Nanobody variants against ribosomal protein uL23

The target was the bacterial large ribosomal subunit protein uL23: MSKLAQDIIIRPIISEASMDGMADRKYSFEVAKDANKIEIANAVEKLFNVKVKKVNTVNCKGKLRRYGMYQGYTSSWKKAIVTLTADSKTIEFFDGLM

The starting binder was a nanobody of 123 residues: DVQLVESGGGLVQPGGSLRLSCAASGFTISDYLMGWFRQAPGKEREFIGAIRVSVDARLYAVSEWGRFTISRDNSKNTLYLQMNSLRPEDTAVYYCAAQDLSITPSEKSEVYWGQGTLVTVSS

The two are predicted to dock like this:
Amino acid sequence: MSKLAQDIIIRPIISEASMDGMADRKYSFEVAKDANKIEIANAVEKLFNVKVKKVNTVNCKGKLRRYGMYQGYTSSWKKAIVTLTADSKTIEFFDGLM
Amino acid sequence: DVQLVESGGGLVQPGGSLRLSCAASGFTISDYLMGWFRQAPGKEREFIGAIRVSVDARLYAVSEWGRFTISRDNSKNTLYLQMNSLRPEDTAVYYCAAQDLSITPSEKSEVYWGQGTLVTVSS
């Protein structure tokens, strides 16, 4: 079954570190845990009409949280660092955040 | 000429709802990445979410923002932001933005901005 791009790319990760990487054509996203690098690359190209050079993924830990009298871990999540080719346009929507 | 005109802002009580509109002219939104940003006084501009209209794919900046929903009406060439359960901290000027994605990935494109619509959430 094919997945929609929005089911693969969950949200952009906007932090000081990820914003520094935008100068190097690197963009960070939270992605579906079961998404592979090819699926992530295709989804980013489809959402933003850019050319992806490579994708690096990181599995991120959940955090221990309390919910009143209950406690549990938040879900682990997957981060993707997407590098664009040198001849690709940037994701200029996010350039305005700087 | 490309133009984005936001509307629907105003004063609303906490817990209330508003729907913002962004009417586009000079281009067809179906070829564009369309998005919403906001800027509260004294703060940097904040990304809310975007939609690649041609594939109906949406991306939101914060996953727990289930209160805000982006939609569009291609026949009216208009983008919407539905805002529910509004809180005083949602007070800001809300901006519509557009970027042409119909061209090849190697071509640069401009981001166009509307003038903004003020939303004030106050009791």
């Amino acid at each position: 079954m094919s997945k929609l791009a929005q089911d693969i790319i969950i949200r952009p990760i906007i932090s000081e570190a990820s914003m520094d990487g935008m100068a190097d054509r690197k963009y960070s996203f939270e992605v579906a845990k079961d998404a592979n690098k090819i699926e992530i690359a295709n989804a980013v190209e489809k959402l933003f009409n850019v050319k992806v050079k490579k994708v690096n993924t990181v599995n991120c830990k959940g955090k221990l949280r309390r919910y009143g009298m209950y406690q549990g871990y938040t879900s682990s999540w997957k981060k993707a660092i997407v590098t664009l080719t040198a001849d690709s346009k940037t994701i200029e929507f996010f350039d305005g955040l700087m | 000429d490309v133009q984005l005109v936001e509307s629907g802002g105003g004063l609303v009580q906490p817990g209330g709802s508003l729907r913002l509109s962004c009417a586009a002219s000079g281009f067809t939104i179906s070829d564009y990445l369309m998005g919403w940003f906001r800027q509260a006084p004294g703060k940097e501009r904040e990304f809310i979410g975007a939609i690649r209209v041609s594939v109906d794919a949406r991306l939101y900046a914060v996953s727990e923002w289930g209160r805000f929903t982006i939609s569009r009406d291609n026949s009216k060439n208009t983008l919407y932001l539905q805002m529910n359960s509004l809180r005083p901290e949602d007070t800001a000027v809300y901006y519509c933005a557009a970027q042409d994605l119909s061209i090849t990935p190697s071509e640069k494109s401009e981001v166009y901005w509307g003038q903004g619509t003020l939303v004030t959430v106050s009791s």

The site combined hydrophobic target residues on helices (L47, F48, F93, F94 and L97) with P12 on a strand. Around them lay polar target residues, including Q6, N49, K51, D87, K89 and E92. The nanobody met the hydrophobic surface with framework residues F37 and F47 and with its three CDR loops, while CDR3 also reached the target loops carrying N49 and K89. Numbering runs sequentially along each chain and follows no antibody scheme.

All structures and outcomes here were computed from predicted complexes and their interfaces, and none was measured. Each design was made from the best one so far, called the parent, and compared with it.

1. G35W placed a tryptophan in CDR1, where the glycine had only grazed target F93. The design was predicted to bind far more weakly than the parent and was dropped. It could not be placed reliably on the target. Glycine has no side chain, so it probably left room for target F93 that a large ring would fill.

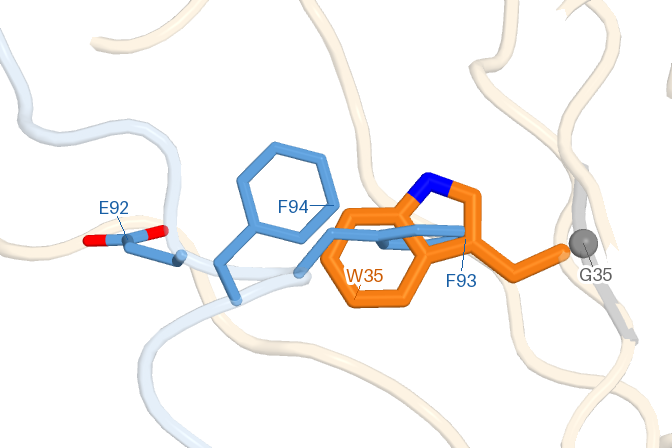
G35W is laid onto the parent's pose, with the old residue in gray, the new one in orange and target E92, F93 and F94 in blue. In every panel, a dashed line is a polar contact in that particular model; the text goes by what most predictions agree on, which may be fewer bonds.

2. L33V+A97Y changed two residues that rested against target F93: L33 in CDR1, which also met target F48, and A97 in CDR3. Predicted binding was much weaker, with no dependable pose, and the parent stayed. Tyrosine may have crowded target F93, or valine may have fallen short of the two rings, but the pair of edits did not separate these effects.

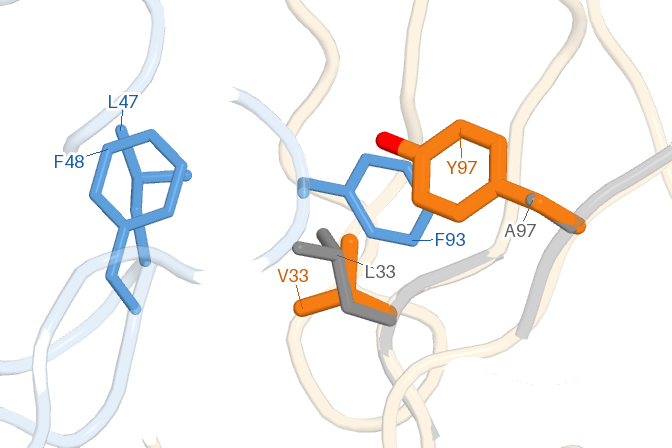
L33V+A97Y is overlaid on the parent's pose near target L47, F48 and F93.

3. D56G+L101I+P105S+E107M altered one CDR2 and three CDR3 positions. The backbone of D56 had hydrogen-bonded to target Q6, while L101 lay against target F48 and N49 and bonded to the latter through its backbone. P105 covered target N49, V50 and K51 and shared a backbone hydrogen bond with target K89, which E107 only brushed. The design was predicted to bind about as tightly as the parent and was not kept. G56 made no steady contact, I101 held only target N49, and S105 and M107 scarcely reached the target. The lost contacts may have mattered little, or the edits may have offset one another.

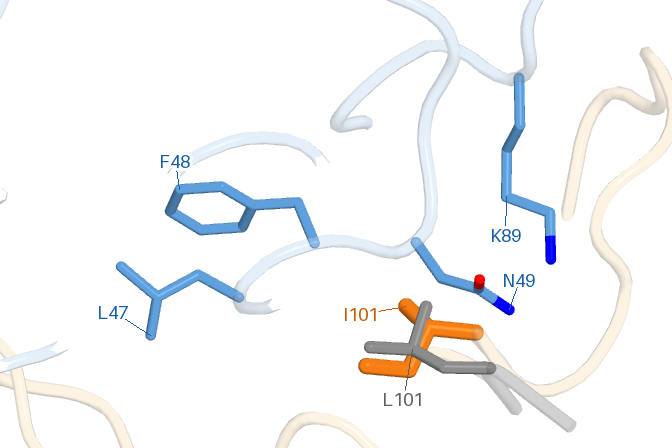
L101I is shown beside target F48, N49 and K89.

4. A98L+P105M, both in CDR3, replaced an alanine that hardly touched target F93 and the proline lying across target N49, V50 and K51. Predicted binding was essentially unchanged, so the parent remained. L98 was just as marginal, and M105 had no lasting contact. Binder R52 gained packing against target N49, while binder F47 lost target I14. The proline's contacts again seemed dispensable.

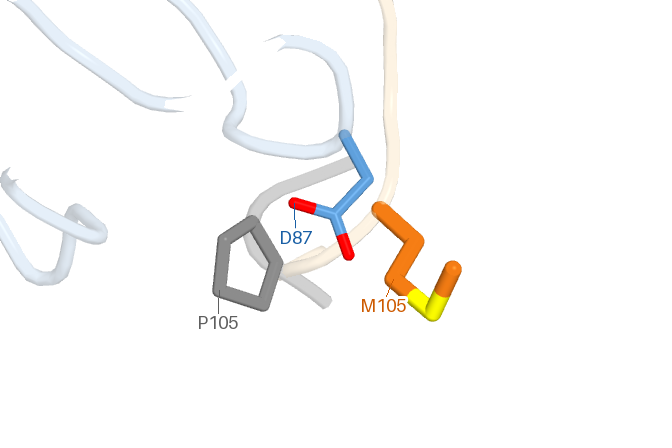
P105M is shown near target D87, with the parent laid onto the new pose.

5. G35Y+S106H put rings in place of the CDR1 glycine beside target F93 and a CDR3 serine in faint contact with target D87. This design was predicted to bind far more weakly and was set aside without a reliable pose. The resemblance to G35W suggested crowding at position 35, although the histidine could have contributed.

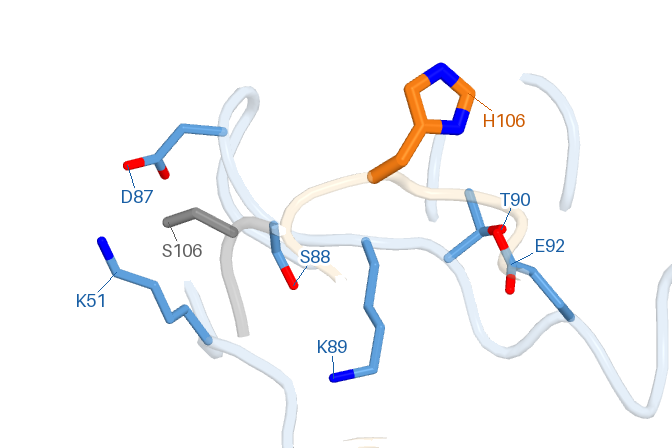
S106H is laid onto the parent's pose near target K51, D87 and K89.

6. R52K exchanged one positive side chain for another in CDR2, where arginine had hydrogen-bonded to the backbone of target K46 and leaned on target L47. The prediction showed no real change in binding, and arginine stayed. Lysine reproduced both contacts, and binder S109 gained a hydrogen bond to target E92. Either long, flexible side chain could apparently do the same job.

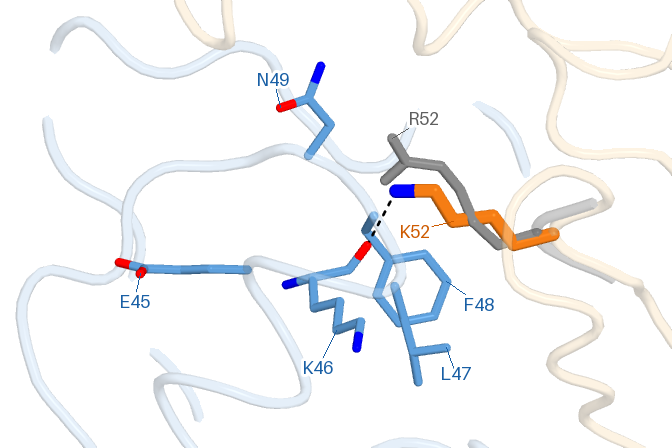
R52K is shown with target K46, L47 and F48.

7. L33D introduced an acid where the CDR1 leucine had packed against target F48 and F93. Binding was predicted to be far weaker, and the leucine was retained. No trustworthy pose emerged, but the chemistry suggested a cause: a carboxylate buried between two phenylalanines would give up its water without finding a polar partner, and the leucine's packing would be lost too.

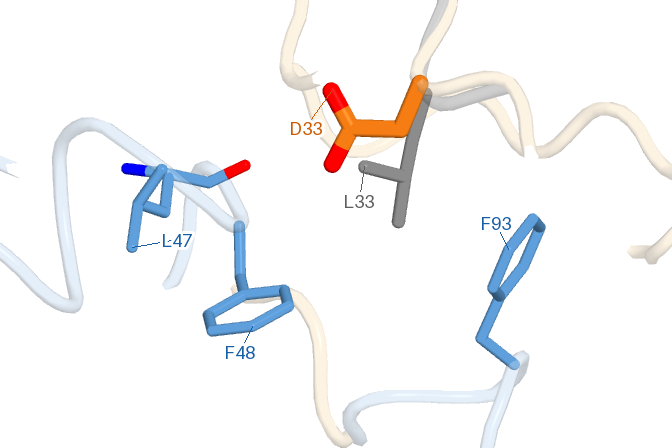
L33D is overlaid on the parent's pose beside target L47, F48 and F93.

8. G35Q+V55E+I103H+P105Q involved all three CDRs. G35 had bordered target F93, V55 had rested on target K46, the I103 backbone had bonded to target N49, and P105 had covered target N49 to K51. The design was predicted to bind much more weakly and was discarded, its position on the target uncertain. It was another large loss with a side chain added at position 35, though any of the four edits could have been responsible.

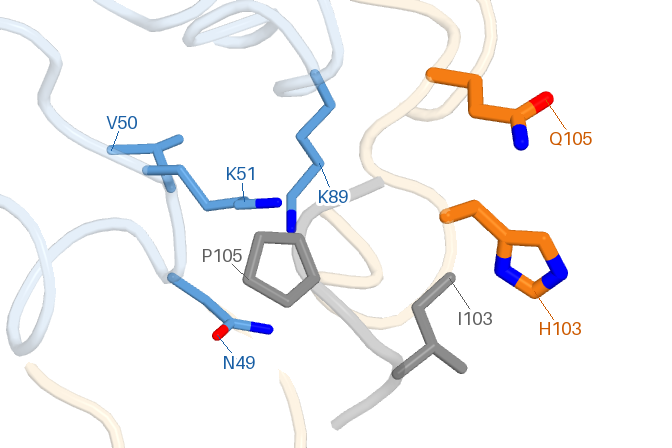
I103H+P105Q is laid onto the parent's pose near target N49, V50, K51 and K89.

9. L59V shortened a CDR2 leucine that reached target I9, R11, P12 and F48. Predicted binding stayed about level, and the edit was not carried forward. Valine kept only the contact with target P12, which suggested that the leucine's wider reach added little.

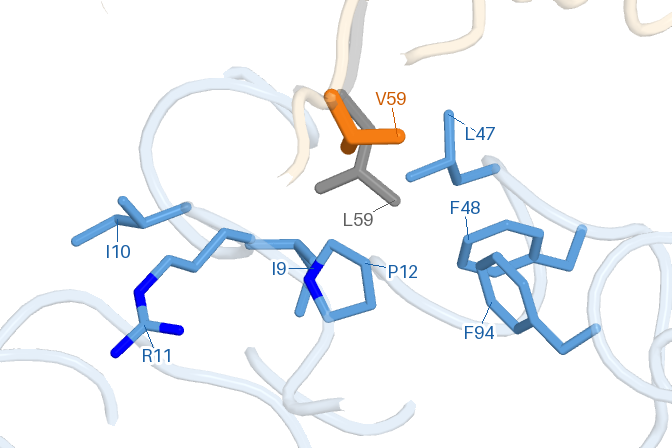
L59V is shown among target I9, R11, P12 and F48.

10. R52Y+A57L+A98V+Q99P changed CDR2 and CDR3 together. R52 had engaged target K46 and L47, A57 had met target Q6, and A98 had skimmed target F93. Q99 had hydrogen-bonded to target E92 and packed against both E92 and F93. The design was predicted to bind far more weakly, leaving the parent in place. With no reliable complex to inspect, the cause stayed open. Proline at 99 was one candidate, since it removes a polar side chain and restricts the backbone.

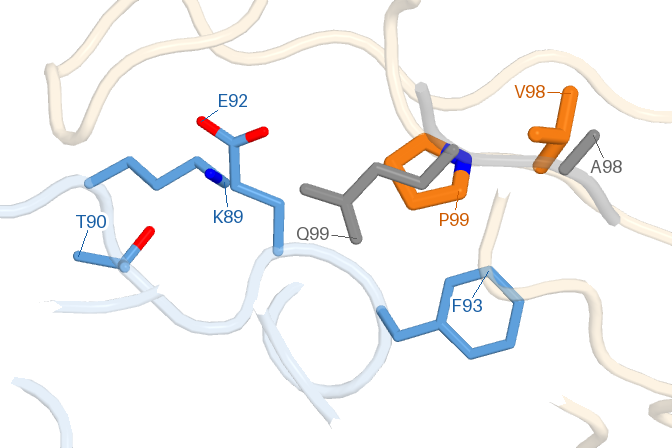
A98V+Q99P is overlaid on the parent's pose near target K89, E92 and F93.

11. M34I+Q99E replaced a CDR1 methionine at the fringe of target F93 and the CDR3 glutamine that hydrogen-bonded to target E92. The design was predicted to bind more tightly and became the parent. E99 still packed against target E92 and F93, but now formed a salt bridge with target K89 and a hydrogen bond to the backbone of target F93. I34 remained peripheral, and binder V111 lost its contact with target F93. A carboxylate can both pair with lysine and accept a backbone hydrogen bond, making E99 a plausible contributor, although neither edit was tested alone.

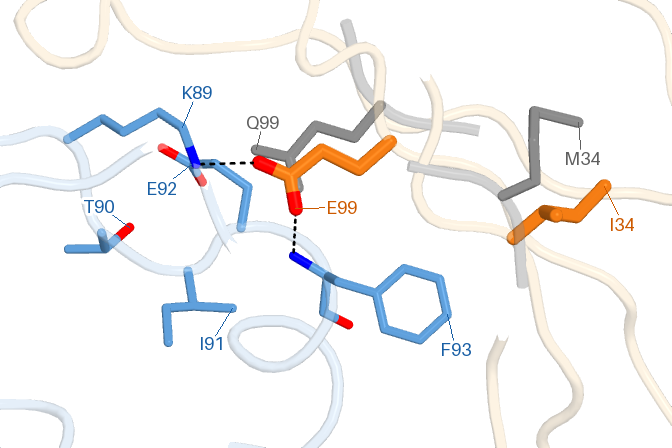
M34I+Q99E is shown with target K89, E92 and F93.

12. L101I shifted the branch point of the CDR3 side chain that lay against target F48 and N49. The result was predicted to bind more weakly, so leucine stayed. Isoleucine preserved the backbone hydrogen bond to target N49 but packed against neither residue, which probably explained the loss. In design 3 the same edit had been tolerated, but there it came with other edits and still packed against target N49.

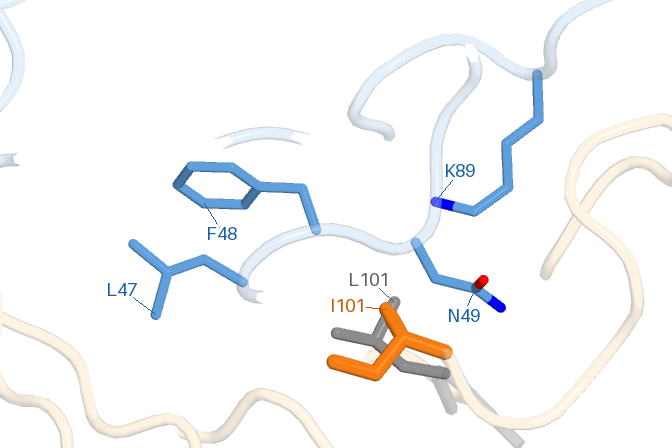
L101I is shown near target L47, F48 and N49.

13. I34L+L101E changed the CDR1 residue that grazed target F93 and put an acid in place of the leucine on target F48 and N49. Predicted binding fell sharply, and neither edit was kept. The complex could not be modelled with confidence. A charge against target F48 seemed a likelier cause than the conservative exchange at 34, though the two were not separated.

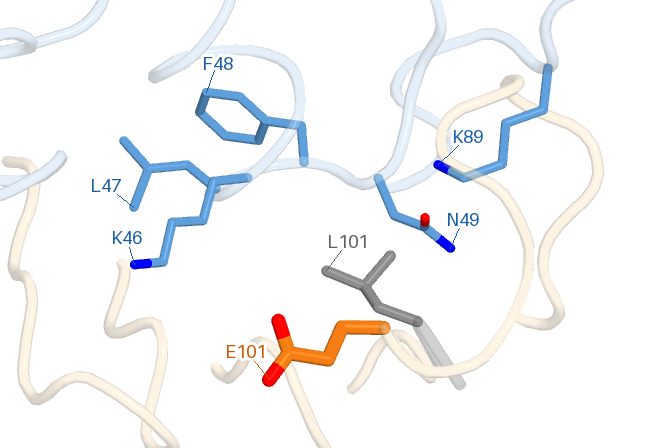
L101E is laid onto the parent's pose beside target F48, N49 and K89.

14. R52I put a branched hydrophobic residue where the CDR2 arginine had bonded to the backbone of target K46 and touched target L47. This design was predicted to bind more tightly and took over as parent. I52 packed against target L47 and F48, a nonpolar surface that probably suited it better than arginine or lysine. Elsewhere, binder V55 reached target Q6, and the I103 backbone bonded to target K89. Binder L59 lost target I9, L101 stopped packing against target N49, and E99 lost its salt bridge, so that charge pair was apparently not essential.

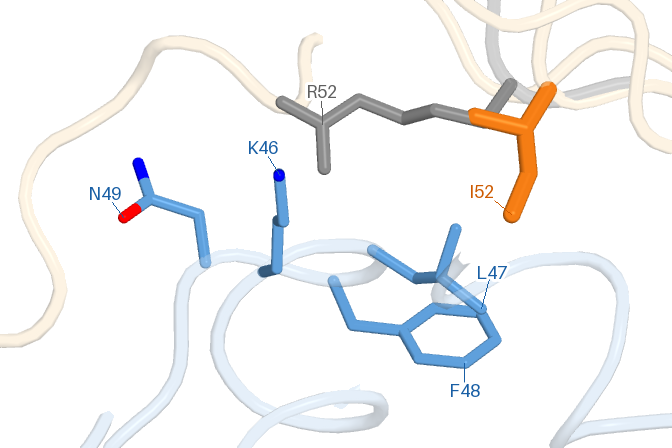
R52I is shown with target K46, L47, F48 and N49.

15. T104G removed the side chain of a CDR3 threonine that only brushed target N49 and K89. Tighter binding was predicted, and the edit was carried forward. Glycine touched those residues just as lightly, but binder S106 gained a hydrogen bond to target K51. The contacts at 104 did not explain the gain, though glycine's backbone freedom may have let the loop settle more favorably.

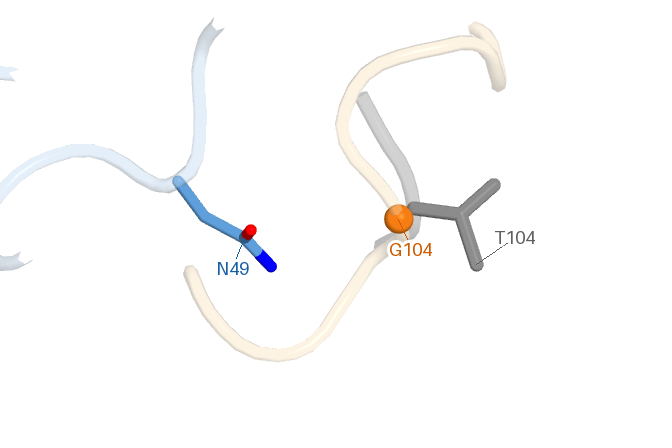
T104G is shown beside target N49.

16. S30R+I34M+A57L+S106Y restored the CDR1 methionine and changed one further residue in each CDR. S30 had made no steady contact, I34 and A57 had lightly touched target F93 and Q6 respectively, and S106 had hydrogen-bonded to target K51. The design was predicted to bind more tightly, and all four edits passed into the parent. L57 packed against target Q6 and L47, and Y106 traded the hydrogen bond for packing against target K51 and D87. R30 and M34 added no contacts. The larger side chains at 57 and 106 plausibly covered more of the site's rim, but no edit could be credited individually.

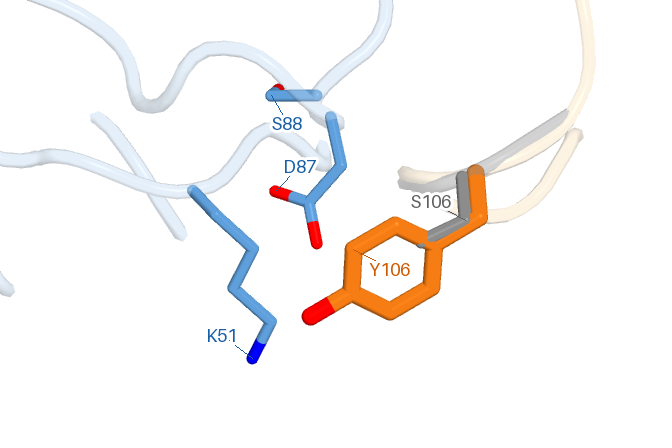
S106Y is shown with target K51, D87 and S88.

17. E99K+E107W replaced two CDR3 glutamates. E99 had packed against target E92 and F93 and hydrogen-bonded to their backbone, whereas E107 had barely reached target K89. The design was predicted to bind far more weakly, gave no credible pose and was dropped. A lysine side chain cannot accept hydrogen bonds as glutamate or glutamine can, and it might have been repelled by target K89. The bulky tryptophan could also have interfered.

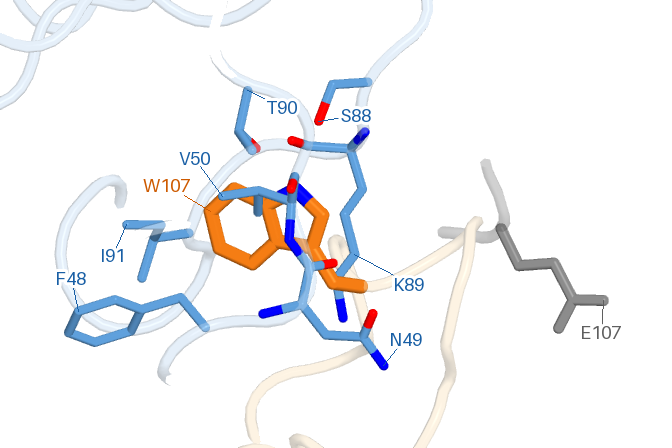
E107W is overlaid on the parent's pose near target S88, K89 and T90.

18. L101V shortened the CDR3 leucine that rested on target F48 and bonded through its backbone to target N49. It was predicted to bind about as tightly as the parent, which was retained. Valine still met target F48, and neighboring binder S102 took over the backbone hydrogen bond. Keeping that packing may have been why valine was tolerated where isoleucine in design 12 was not.

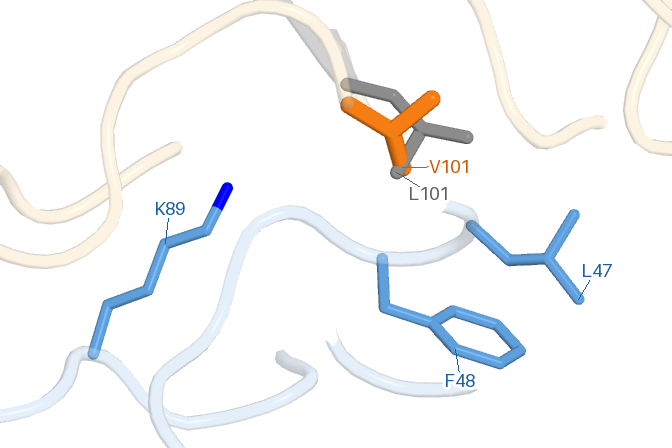
L101V is shown near target L47, F48 and K89.

The best design overall was design 16, which differed from the start by S30R+R52I+A57L+Q99E+T104G+S106Y and was predicted to bind far more tightly than the starting nanobody.

Its sequence was: DVQLVESGGGLVQPGGSLRLSCAASGFTIRDYLMGWFRQAPGKEREFIGAIIVSVDLRLYAVSEWGRFTISRDNSKNTLYLQMNSLRPEDTAVYYCAAEDLSIGPYEKSEVYWGQGTLVTVSS

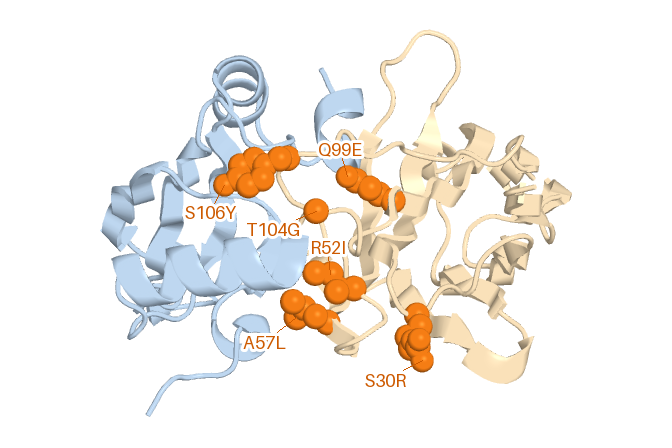
The final complex is shown with the target in pale blue, the binder in pale orange and the side chains that differ from the start as orange spheres.

Taken together, the predictions favored a binder that surrounded target F93 and F48 with hydrophobic side chains while leaving room for their rings. Binder L33, F37, F47, A50 and A97 lined the space around target F93, although F37, F47 and A50 were never varied. Isoleucine at binder position 52 was favored over a positive residue against target L47 and F48, and leucine or valine at 101 maintained the packing against target F48.

At the polar rim, the predictions favored designs with glutamate at binder position 99, accepting hydrogen bonds from the backbone of target E92 and F93, and with glycine at 104, in a CDR3 whose backbone bonded to target N49 and K89. Binder L57 and Y106 added rim packing as part of a favorable group, while positions 59 and 105 tolerated the replacements tried. The predictions most clearly disfavored bulk at binder position 35 and an acid at 33. Tyrosine at 97, proline or lysine at 99 and glutamate at 101 also looked best avoided, though each was seen only alongside other edits.